Student: A leucine on a helix of this bacterial Fe-S protein sits ringed by antibody phenylalanines. How should I read the site around it?

Target: MKKNKASTPCLGICSTTYGDNVCKGCKRFVHEVINWNKYSILEKELVNTRLEDFKLTVLRDRLSVSNSDLLASKLNEKGINFNDALDPLTWIFDLLRAAGSQPLDLEQFGITLHAPIDLEELKNQIYLEFLELSEAHYQRYFLVSDR

Starting antibody Fv: VH: EVQLVESGGGLVQPGGSLRLSCAASGFTFRNYGMNWVRQAPGKGLEWVGEIYKKATDYTTHYAESVKGRFTISRDDSKNSLYLQMNSLKTEDTAVYYCARLYVFRFTGSSDNENKAPWGQGTTVTVSS VL: DIVMTQTPLSLSVTPGQPASISCKSSQSIKEFNGITFFNWVLQKPGQSPQRLIYEVSNRDSGVPDRFSGSGSGTDFTLKISRVEAEDVGVYYCMQLGEPITFGQGTKLEIK

A model of the two together, with the target as the first chain:
């Protein structure tokens, strides 16, 4: 199995065949998915930085980290990978992705939810807004016919 | 608080070998690519080479002037970067810096993770 | 390899006067999703190099606003609106392609 030479954000199959501008799984732009293996390490890291910044943007109005040491400890106990060099708020995305459909008590992880919401609906809103942010950014900078 | 500290410089004869070390602190070393840059006496900066992080299987690249003679390695558990220099020539005489040259614009990271530090340098003199 | 050519190589400036340093590359500097991989580095006397400007025009933390960078393609400029004594040193342009290359340096002195 050939290893990627830098972090690859998509862990599933991304479709590029249906006129999509953004991969629904990893939220990369379609040209980035197609060209990923041609990118330098710096170029891959720039894409990854954009995606992490978008995660922060989506999460900060909904959630806060009340205890980042507890969050890190619990993620390690569960064997959930996260980048501890980044804002603890972004680790919540790693938690939500790893938990899937399993029940999750956010307060036991040191996370405060800003407004009452069903956990599944929270996940769906976060994933949808991440996709929408990526699509809006793509349209602003790369589509010629709309401007 | 972000620091890079080089060591291991010294006087060596042509054809000799020397190993430089760079100790990192104040940032999450394993998450970043690292570089060696040198400066010959009275001259400008010359890039020597780079090593990327574990996710790339520690990919390395070298300047042509040192390729095949110098080897960059790292030990993420010790927050350390290394430069093994073999078959040294008088033109390798320089101050050697370790540096983190790339910067990512990510507003969620700490100030320390957004810096581009250089060490103080260690001097290598190759002379008979 | 991309050759980075700085002009002038030496600059002597009366305090309070402006300074301008040009950097010309042998080919267009790599651009990726709107990011141009071009920086300015300052080495003050007896010190290690330090990043001054990243991605053409962004000042690093703690860099005074009298420093400004501009340019695109093959032509880049660093300007200092009012030179101060602490600005003495050697200024290097650099590009972060493969391989990384530096300009020859521009020595700034106070006269």
């Amino acid at each position: 199995m050939k290893k990627n030479k830098a972090s690859t954000p998509c862990l599933g199959i991304c479709s590029t065949t249906y006129g999509d501008n953004v991969c629904k799984g990893c939220k990369r732009f379609v040209h980035e998915v197609i060209n990923w293996n041609k990118y330098s390490i710096l170029e891959k890291e720039l894409v990854n930085t954009r995606l992490e910044d978008f995660k922060l943007t989506v999460l900060r109005d909904r959630l806060s980290v009340s205890n980042s040491d507890l969050l890190a400890s619990k993620l390690n106990e569960k064997g959930i990978n996260f980048n501890d060099a980044l804002d603890p708020l972004t680790w919540i995305f790693d938690l939500l992705r790893a938990a899937g459909s399993q029940p999750l008590d956010l307060e036991q992880f040191g996370i405060t939810l800003h407004a009452p919401i069903d956990l599944e609906e929270l996940k769906n809103q976060i994933y949808l807004e991440f996709l929408e942010l990526s699509e809006a950014h793509y349209q602003r900078y790369f589509l010629v016919s709309d401007r | 608080e972000v620091q890079l500290v080089e060591s291991g410089g010294g006087l060596v004869q042509p054809g000799g070998s020397l190993r430089l070390s760079c100790a990192a602190s104040g940032f999450t070393f394993r998450n970043y690519g690292m570089n060696w840059v040198r400066q010959a006496p009275g001259k400008g900066l010359e890039w020597v080479g780079e090593i990327y992080k574990k996710a790339t299987d520690y990919t390395t690249h070298y300047a042509e002037s040192v390729k095949g003679r110098f080897t960059i390695s790292r030990d993420d558990s010790k927050n350390s970067l290394y430069l093994q220099m073999n078959s040294l020539k008088t033109e390798d005489t320089a101050v050697y810096y370790c540096a983190r040259l790339y910067v990512f614009r990510f507003t969620g990271s700490s100030d320390n993770e957004n810096k581009a530090p250089w060490g103080q340098g260690t001097t290598v003199t190759v002379s008979s | 390899d991309i050759v980075m050519t700085q002009t002038p190589l030496s600059l002597s400036v009366t305090p309070g006067q402006p300074a301008s340093i040009s950097c010309k590359s042998s080919q267009s500097i790599k651009e990726f999703n709107g990011i141009t991989f071009f920086n300015w580095v300052l080495q003050k006397p007896g010190q290690s190099p330090q990043r001054l400007i990243y991605e053409v025009s962004n000042r690093d933390s703690g860099v005074p606003d009298r420093f400004s960078g501009s340019g695109s393609g093959t032509d880049f400029t660093l300007k200092i609106s009012r030179v101060e004594a602490e600005d003495v040193g050697v200024y290097y342009c650099m590009q972060l392609g493969e391989p990384i290359t530096f300009g020859q340096g521009t020595k700034l002195e106070i006269k």

Tutor: That is target Leu46, on a nonpolar patch bordered by acidic residues. Structures and outcomes here are all computed predictions, with no lab measurement behind them. Numbering is sequential along each chain; antibody residues are marked heavy or light, and the rest are the target's.

Student: With the start as the current lead, what does heavy Y52N do?

Tutor: It is predicted to weaken binding. Heavy Tyr52, in CDR-H2, rests against Ile41. The mutant has no reliable pose, so lost nonpolar contact is only a plausible cause.

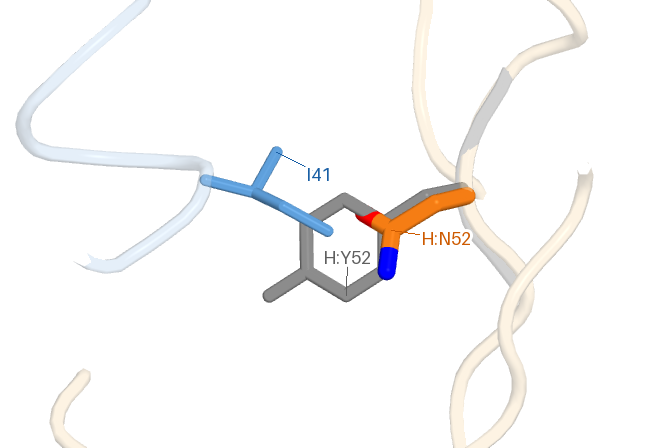
Heavy Y52N overlaid on the earlier pose near target Ile41, with the old side chain gray, the new orange and the target blue. Throughout, dashed lines are the polar contacts of just the one model drawn; some don't hold up in repeat predictions, and the text doesn't count them.

Student: And heavy Y52V?

Tutor: This is also predicted to impair binding, again without a trustworthy pose. Valine is nonpolar, but perhaps too short to cover Ile41.

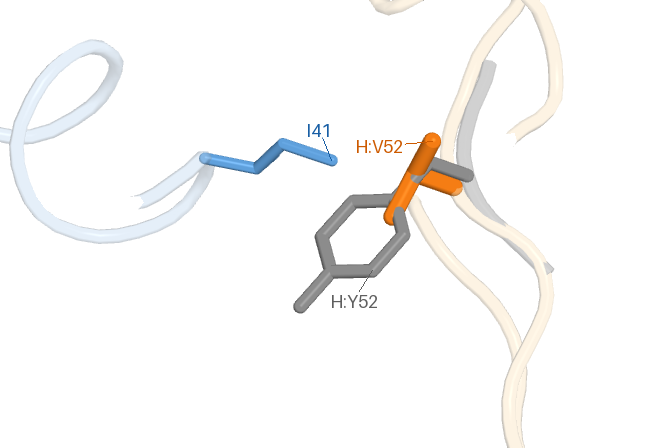
Heavy Y52V overlaid on the earlier pose near target Ile41.

Student: What about light F32I?

Tutor: Predicted binding is about unchanged, so the current lead stays. Light Phe32, in CDR-L1, touches Tyr39, Glu43, Leu46 and Val47. Isoleucine gives up Val47, though new contacts elsewhere may compensate.

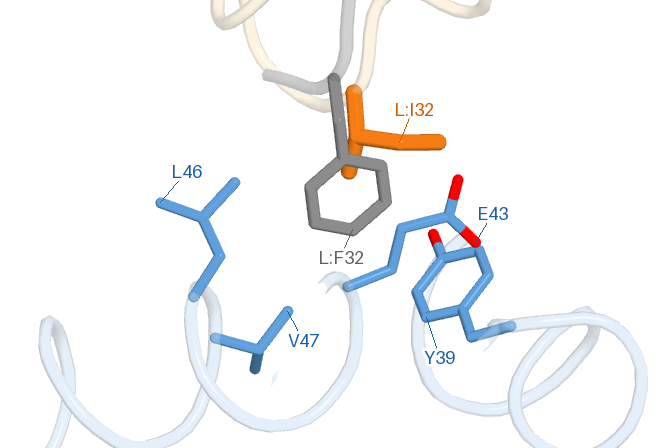
Light F32I with target Tyr39, Glu43, Leu46 and Val47.

Student: How does heavy F106M/G108P fare?

Tutor: It is predicted to strengthen binding and becomes the current lead. In CDR-H3, heavy Phe106 lies against Thr49 and Asp53, whereas the flexible methionine meets Arg50 and Tyr141. Neither residue at heavy 108 makes lasting contact, though proline may stiffen the loop. The credit cannot be divided.

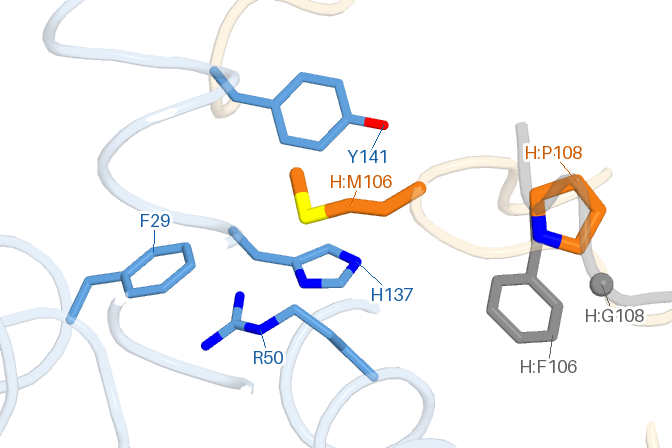
Heavy F106M/G108P near target Arg50 and Tyr141, with the old binder overlaid on the new pose.

Student: Light F32Y?

Tutor: It is predicted to weaken binding greatly. The added hydroxyl may suit the ring's seat by Leu46 and Val47 poorly, but the mutant's pose is too uncertain to tell.

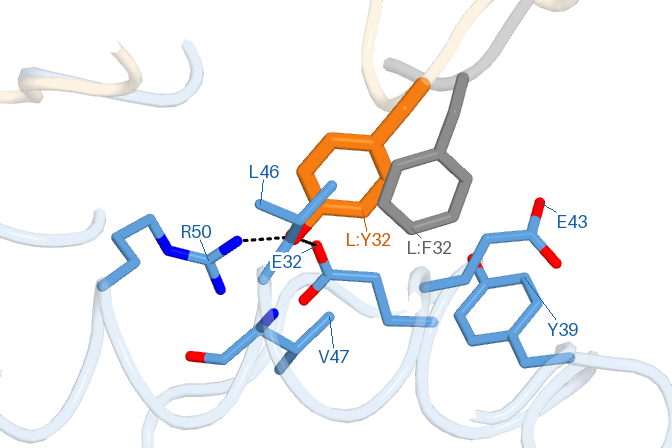
Light F32Y with target Tyr39, Leu46 and Val47.

Student: What does heavy Y102I do?

Tutor: This CDR-H3 replacement is predicted to improve binding and is carried forward. Both side chains contact Leu42. A compact aliphatic group may fit that leucine better, though the contacts alone don't explain the gain.

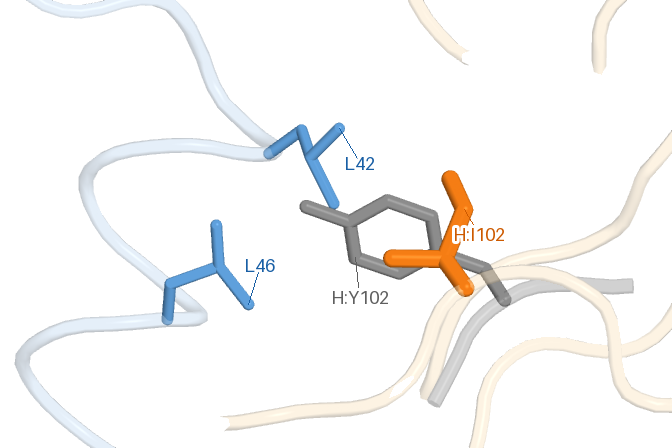
Heavy Y102I with target Leu42 and Leu46.

Student: And heavy K53D/F104Y?

Tutor: The pair is predicted to impair binding severely. Heavy Lys53, in CDR-H2, forms a salt bridge with Glu45 and a hydrogen bond to Thr49; aspartate instead sets a negative charge beside Glu45. Either ring at heavy 104 touches Leu46. Repulsion is a likely contributor, but neither replacement is isolated.

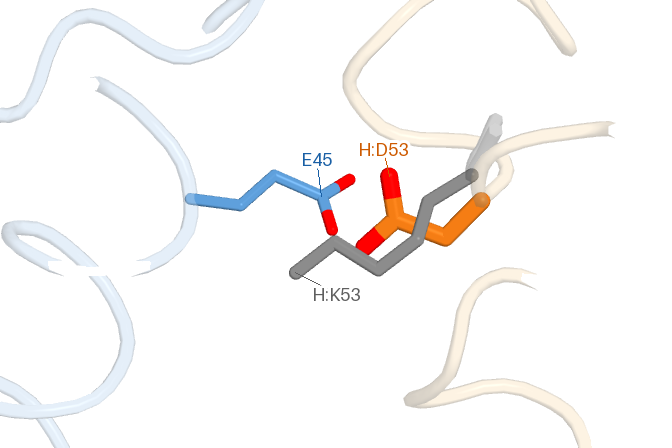
Heavy K53D near target Glu45, with the old binder overlaid on the new pose.

Student: What about light F32L?

Tutor: It is predicted to weaken binding. Leucine keeps Tyr39, Glu43 and Leu46 but loses Val47. Isoleucine does the same without cost in the starting background, so that loss is no full explanation.

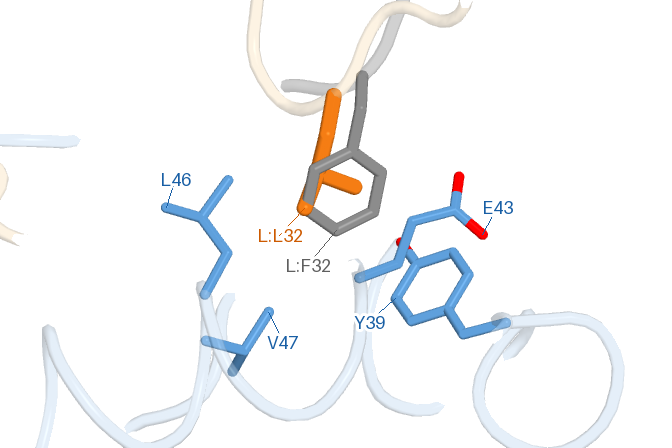
Light F32L with target Tyr39, Glu43, Leu46 and Val47.

Student: Heavy K53R?

Tutor: This is predicted to strengthen binding greatly, and it joins the current lead. Arginine keeps lysine's salt bridge with Glu45 and trades the Thr49 hydrogen bond for a bridge to Glu52, probably because its broad guanidinium group can span the two acids. Heavy Arg105 also pairs with Glu52, and heavy Tyr52 reaches Glu45.

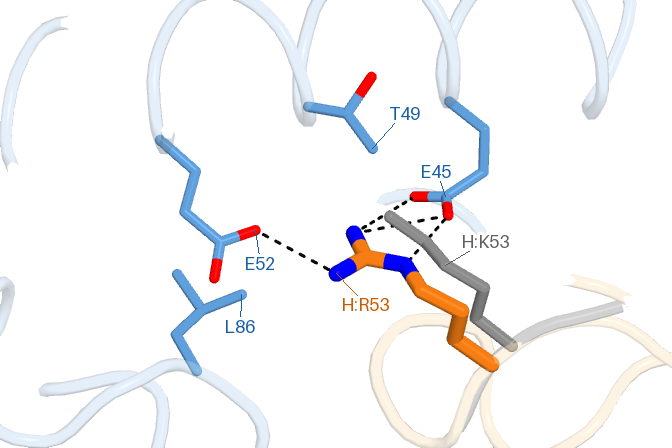
Heavy K53R with target Glu45, Thr49 and Glu52.

Student: How does heavy T56M/light N33E fare?

Tutor: Predicted binding holds level, and neither is kept. In CDR-H2, methionine adds Lys44 to threonine's contacts with Ile41 and Glu45. Light Asn33 hydrogen-bonds to His31 and Glu32; glutamate keeps the His31 bond and pairs with Arg50, but brings like charge near Glu32. These effects may cancel.

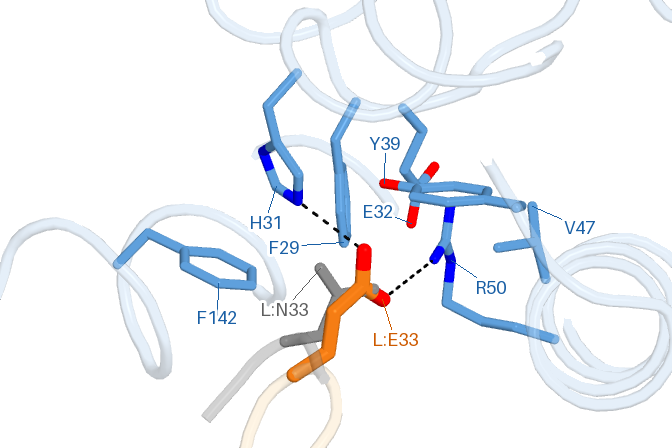
Light N33E with target His31, Glu32 and Arg50.

Student: And heavy Y52M/light K30I?

Tutor: Together they are predicted to impair binding. Methionine retains tyrosine's contacts with Ile41, Leu42 and Glu45. In CDR-L1, isoleucine forfeits lysine's salt bridge with Glu43 and only grazes Leu42. Either replacement could be responsible.

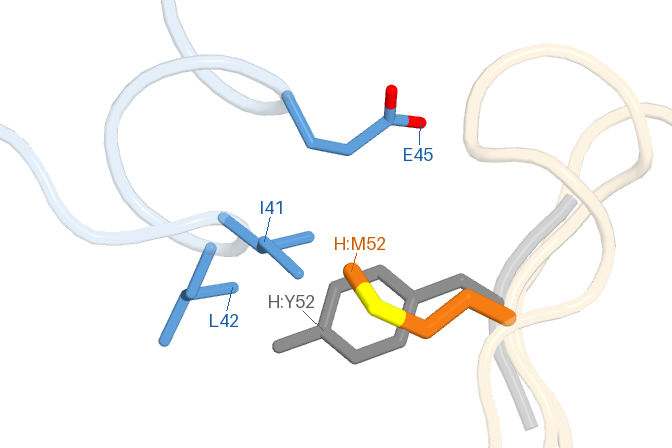
Heavy Y52M with target Ile41, Leu42 and Glu45.

Student: What about heavy T56M alone?

Tutor: Binding is predicted to stay much the same, so threonine remains. Methionine adds Ser7 and Lys44, while heavy Arg105 loses its bridge to Glu52. This suggests light N33E is roughly neutral too.

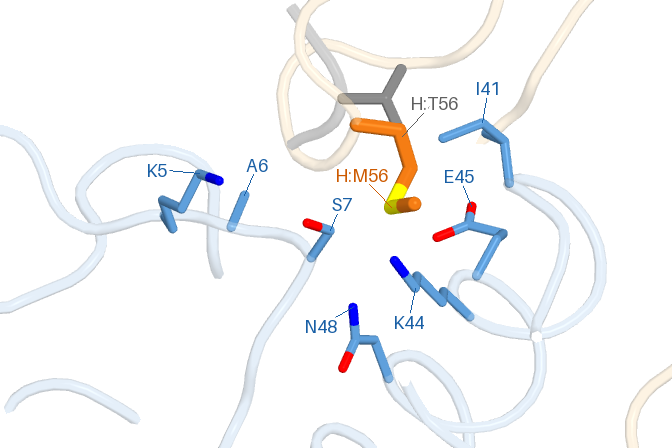
Heavy T56M with target Ser7, Ile41, Lys44 and Glu45.

Student: Heavy D57T/light F32Y?

Tutor: This mutant is predicted to weaken binding. Heavy Asp57, in CDR-H2, merely brushes Lys5, and threonine finds no stable partner. Light Tyr32 hydrogen-bonds to Glu32 and Arg50 but leaves Tyr39 and Glu43. Given its earlier result alone, the tyrosine is the likelier cause.

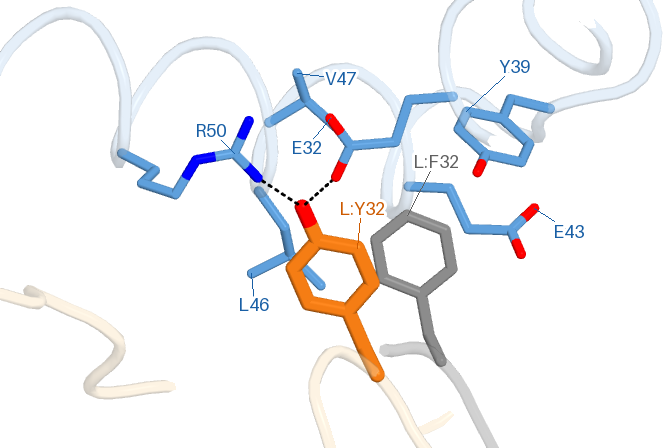
Light F32Y with target Glu32, Tyr39, Glu43 and Arg50.

Student: What does heavy A55W do?

Tutor: It is predicted to impair binding. This CDR-H2 alanine lightly touches Lys5, Glu45 and the loop around Ala85. Tryptophan presses on Ser7, Lys44 and Glu45, also hydrogen-bonding to Glu45, but heavy Thr56 loses that glutamate. The large ring may crowd its neighbors.

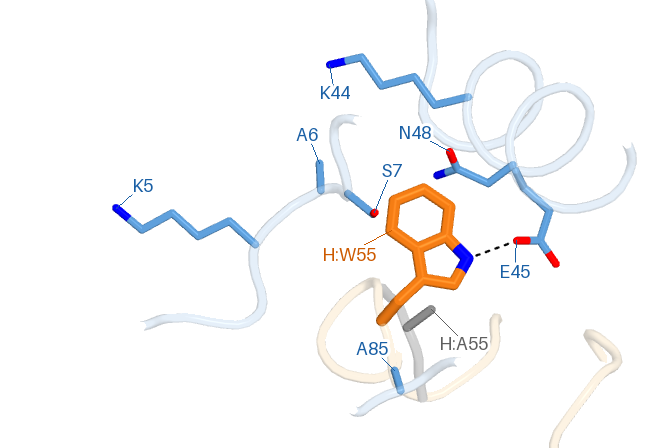
Heavy A55W with target Ser7, Lys44, Glu45 and Ala85.

Student: And heavy R53H?

Tutor: It is predicted to weaken binding sharply. Histidine still touches Glu45, but arginine's salt bridges with Glu45 and Glu52 vanish, presumably because histidine is shorter and mostly uncharged.

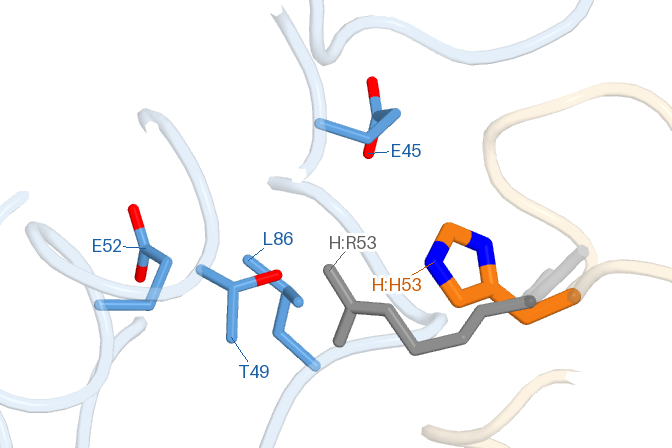
Heavy R53H with target Glu45, Thr49 and Glu52.

Student: Light F32W?

Tutor: The replacement is predicted to impair binding. Tryptophan keeps all of phenylalanine's partners, yet heavy Arg105 loses its bridges to Glu52 and Asp53. The bigger ring may shift how the antibody sits.

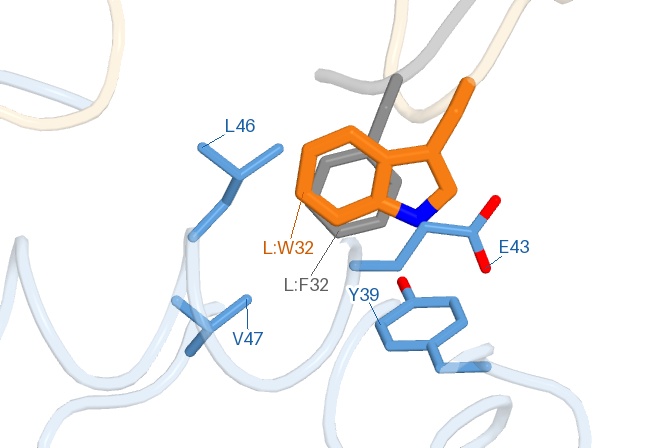
Light F32W with target Tyr39, Glu43, Leu46 and Val47.

Student: What about heavy T56H?

Tutor: It is predicted to weaken binding. Histidine keeps threonine's contacts, adds Lys44 and hydrogen-bonds to Glu45, while heavy Arg105 loses Glu52. Methionine loses that bridge without penalty, so the contacts leave this result unexplained.

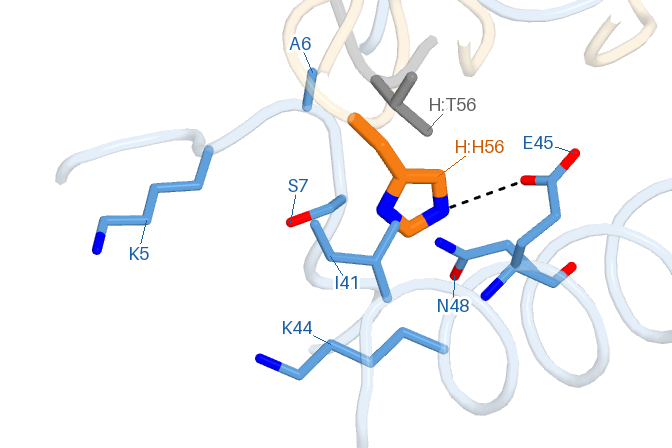
Heavy T56H with target Ile41, Lys44 and Glu45.

Student: Which design ranks highest overall?

Tutor: The one carrying heavy K53R/Y102I/F106M/G108P, which is predicted to bind far better than the start, with a confidently modelled interface.

Its sequence: VH: EVQLVESGGGLVQPGGSLRLSCAASGFTFRNYGMNWVRQAPGKGLEWVGEIYRKATDYTTHYAESVKGRFTISRDDSKNSLYLQMNSLKTEDTAVYYCARLIVFRMTPSSDNENKAPWGQGTTVTVSS VL: DIVMTQTPLSLSVTPGQPASISCKSSQSIKEFNGITFFNWVLQKPGQSPQRLIYEVSNRDSGVPDRFSGSGSGTDFTLKISRVEAEDVGVYYCMQLGEPITFGQGTKLEIK

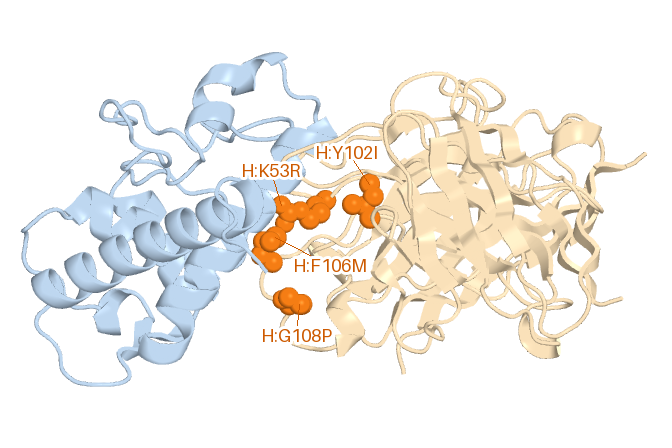
The whole final complex, target pale blue and binder pale orange, with side chains that differ from the start as orange spheres.

Student: So what does this target want from a binder?

Tutor: The predictions favor long, positively charged side chains facing its acids, above all arginine at heavy 53 for Glu45 and Glu52. Heavy Arg105 at Glu52 and Asp53, and light Lys30 at Glu43, follow the same pattern.

On the nonpolar patch they favor heavy Tyr52 over Ile41, heavy Ile102 against Leu42, and light Phe32 among Tyr39, Leu46 and Val47, with heavy Phe104 and light Phe37 also covering Leu46. Heavy Met106, by Arg50 and Tyr141, is favored as a pair with heavy Pro108.

They disfavor losing the positive charge at heavy 53, small residues at heavy 52, tryptophan at heavy 55, histidine at heavy 56, and tyrosine, tryptophan or leucine at light 32. Extra contacts from a bigger side chain are no assurance of stronger predicted binding.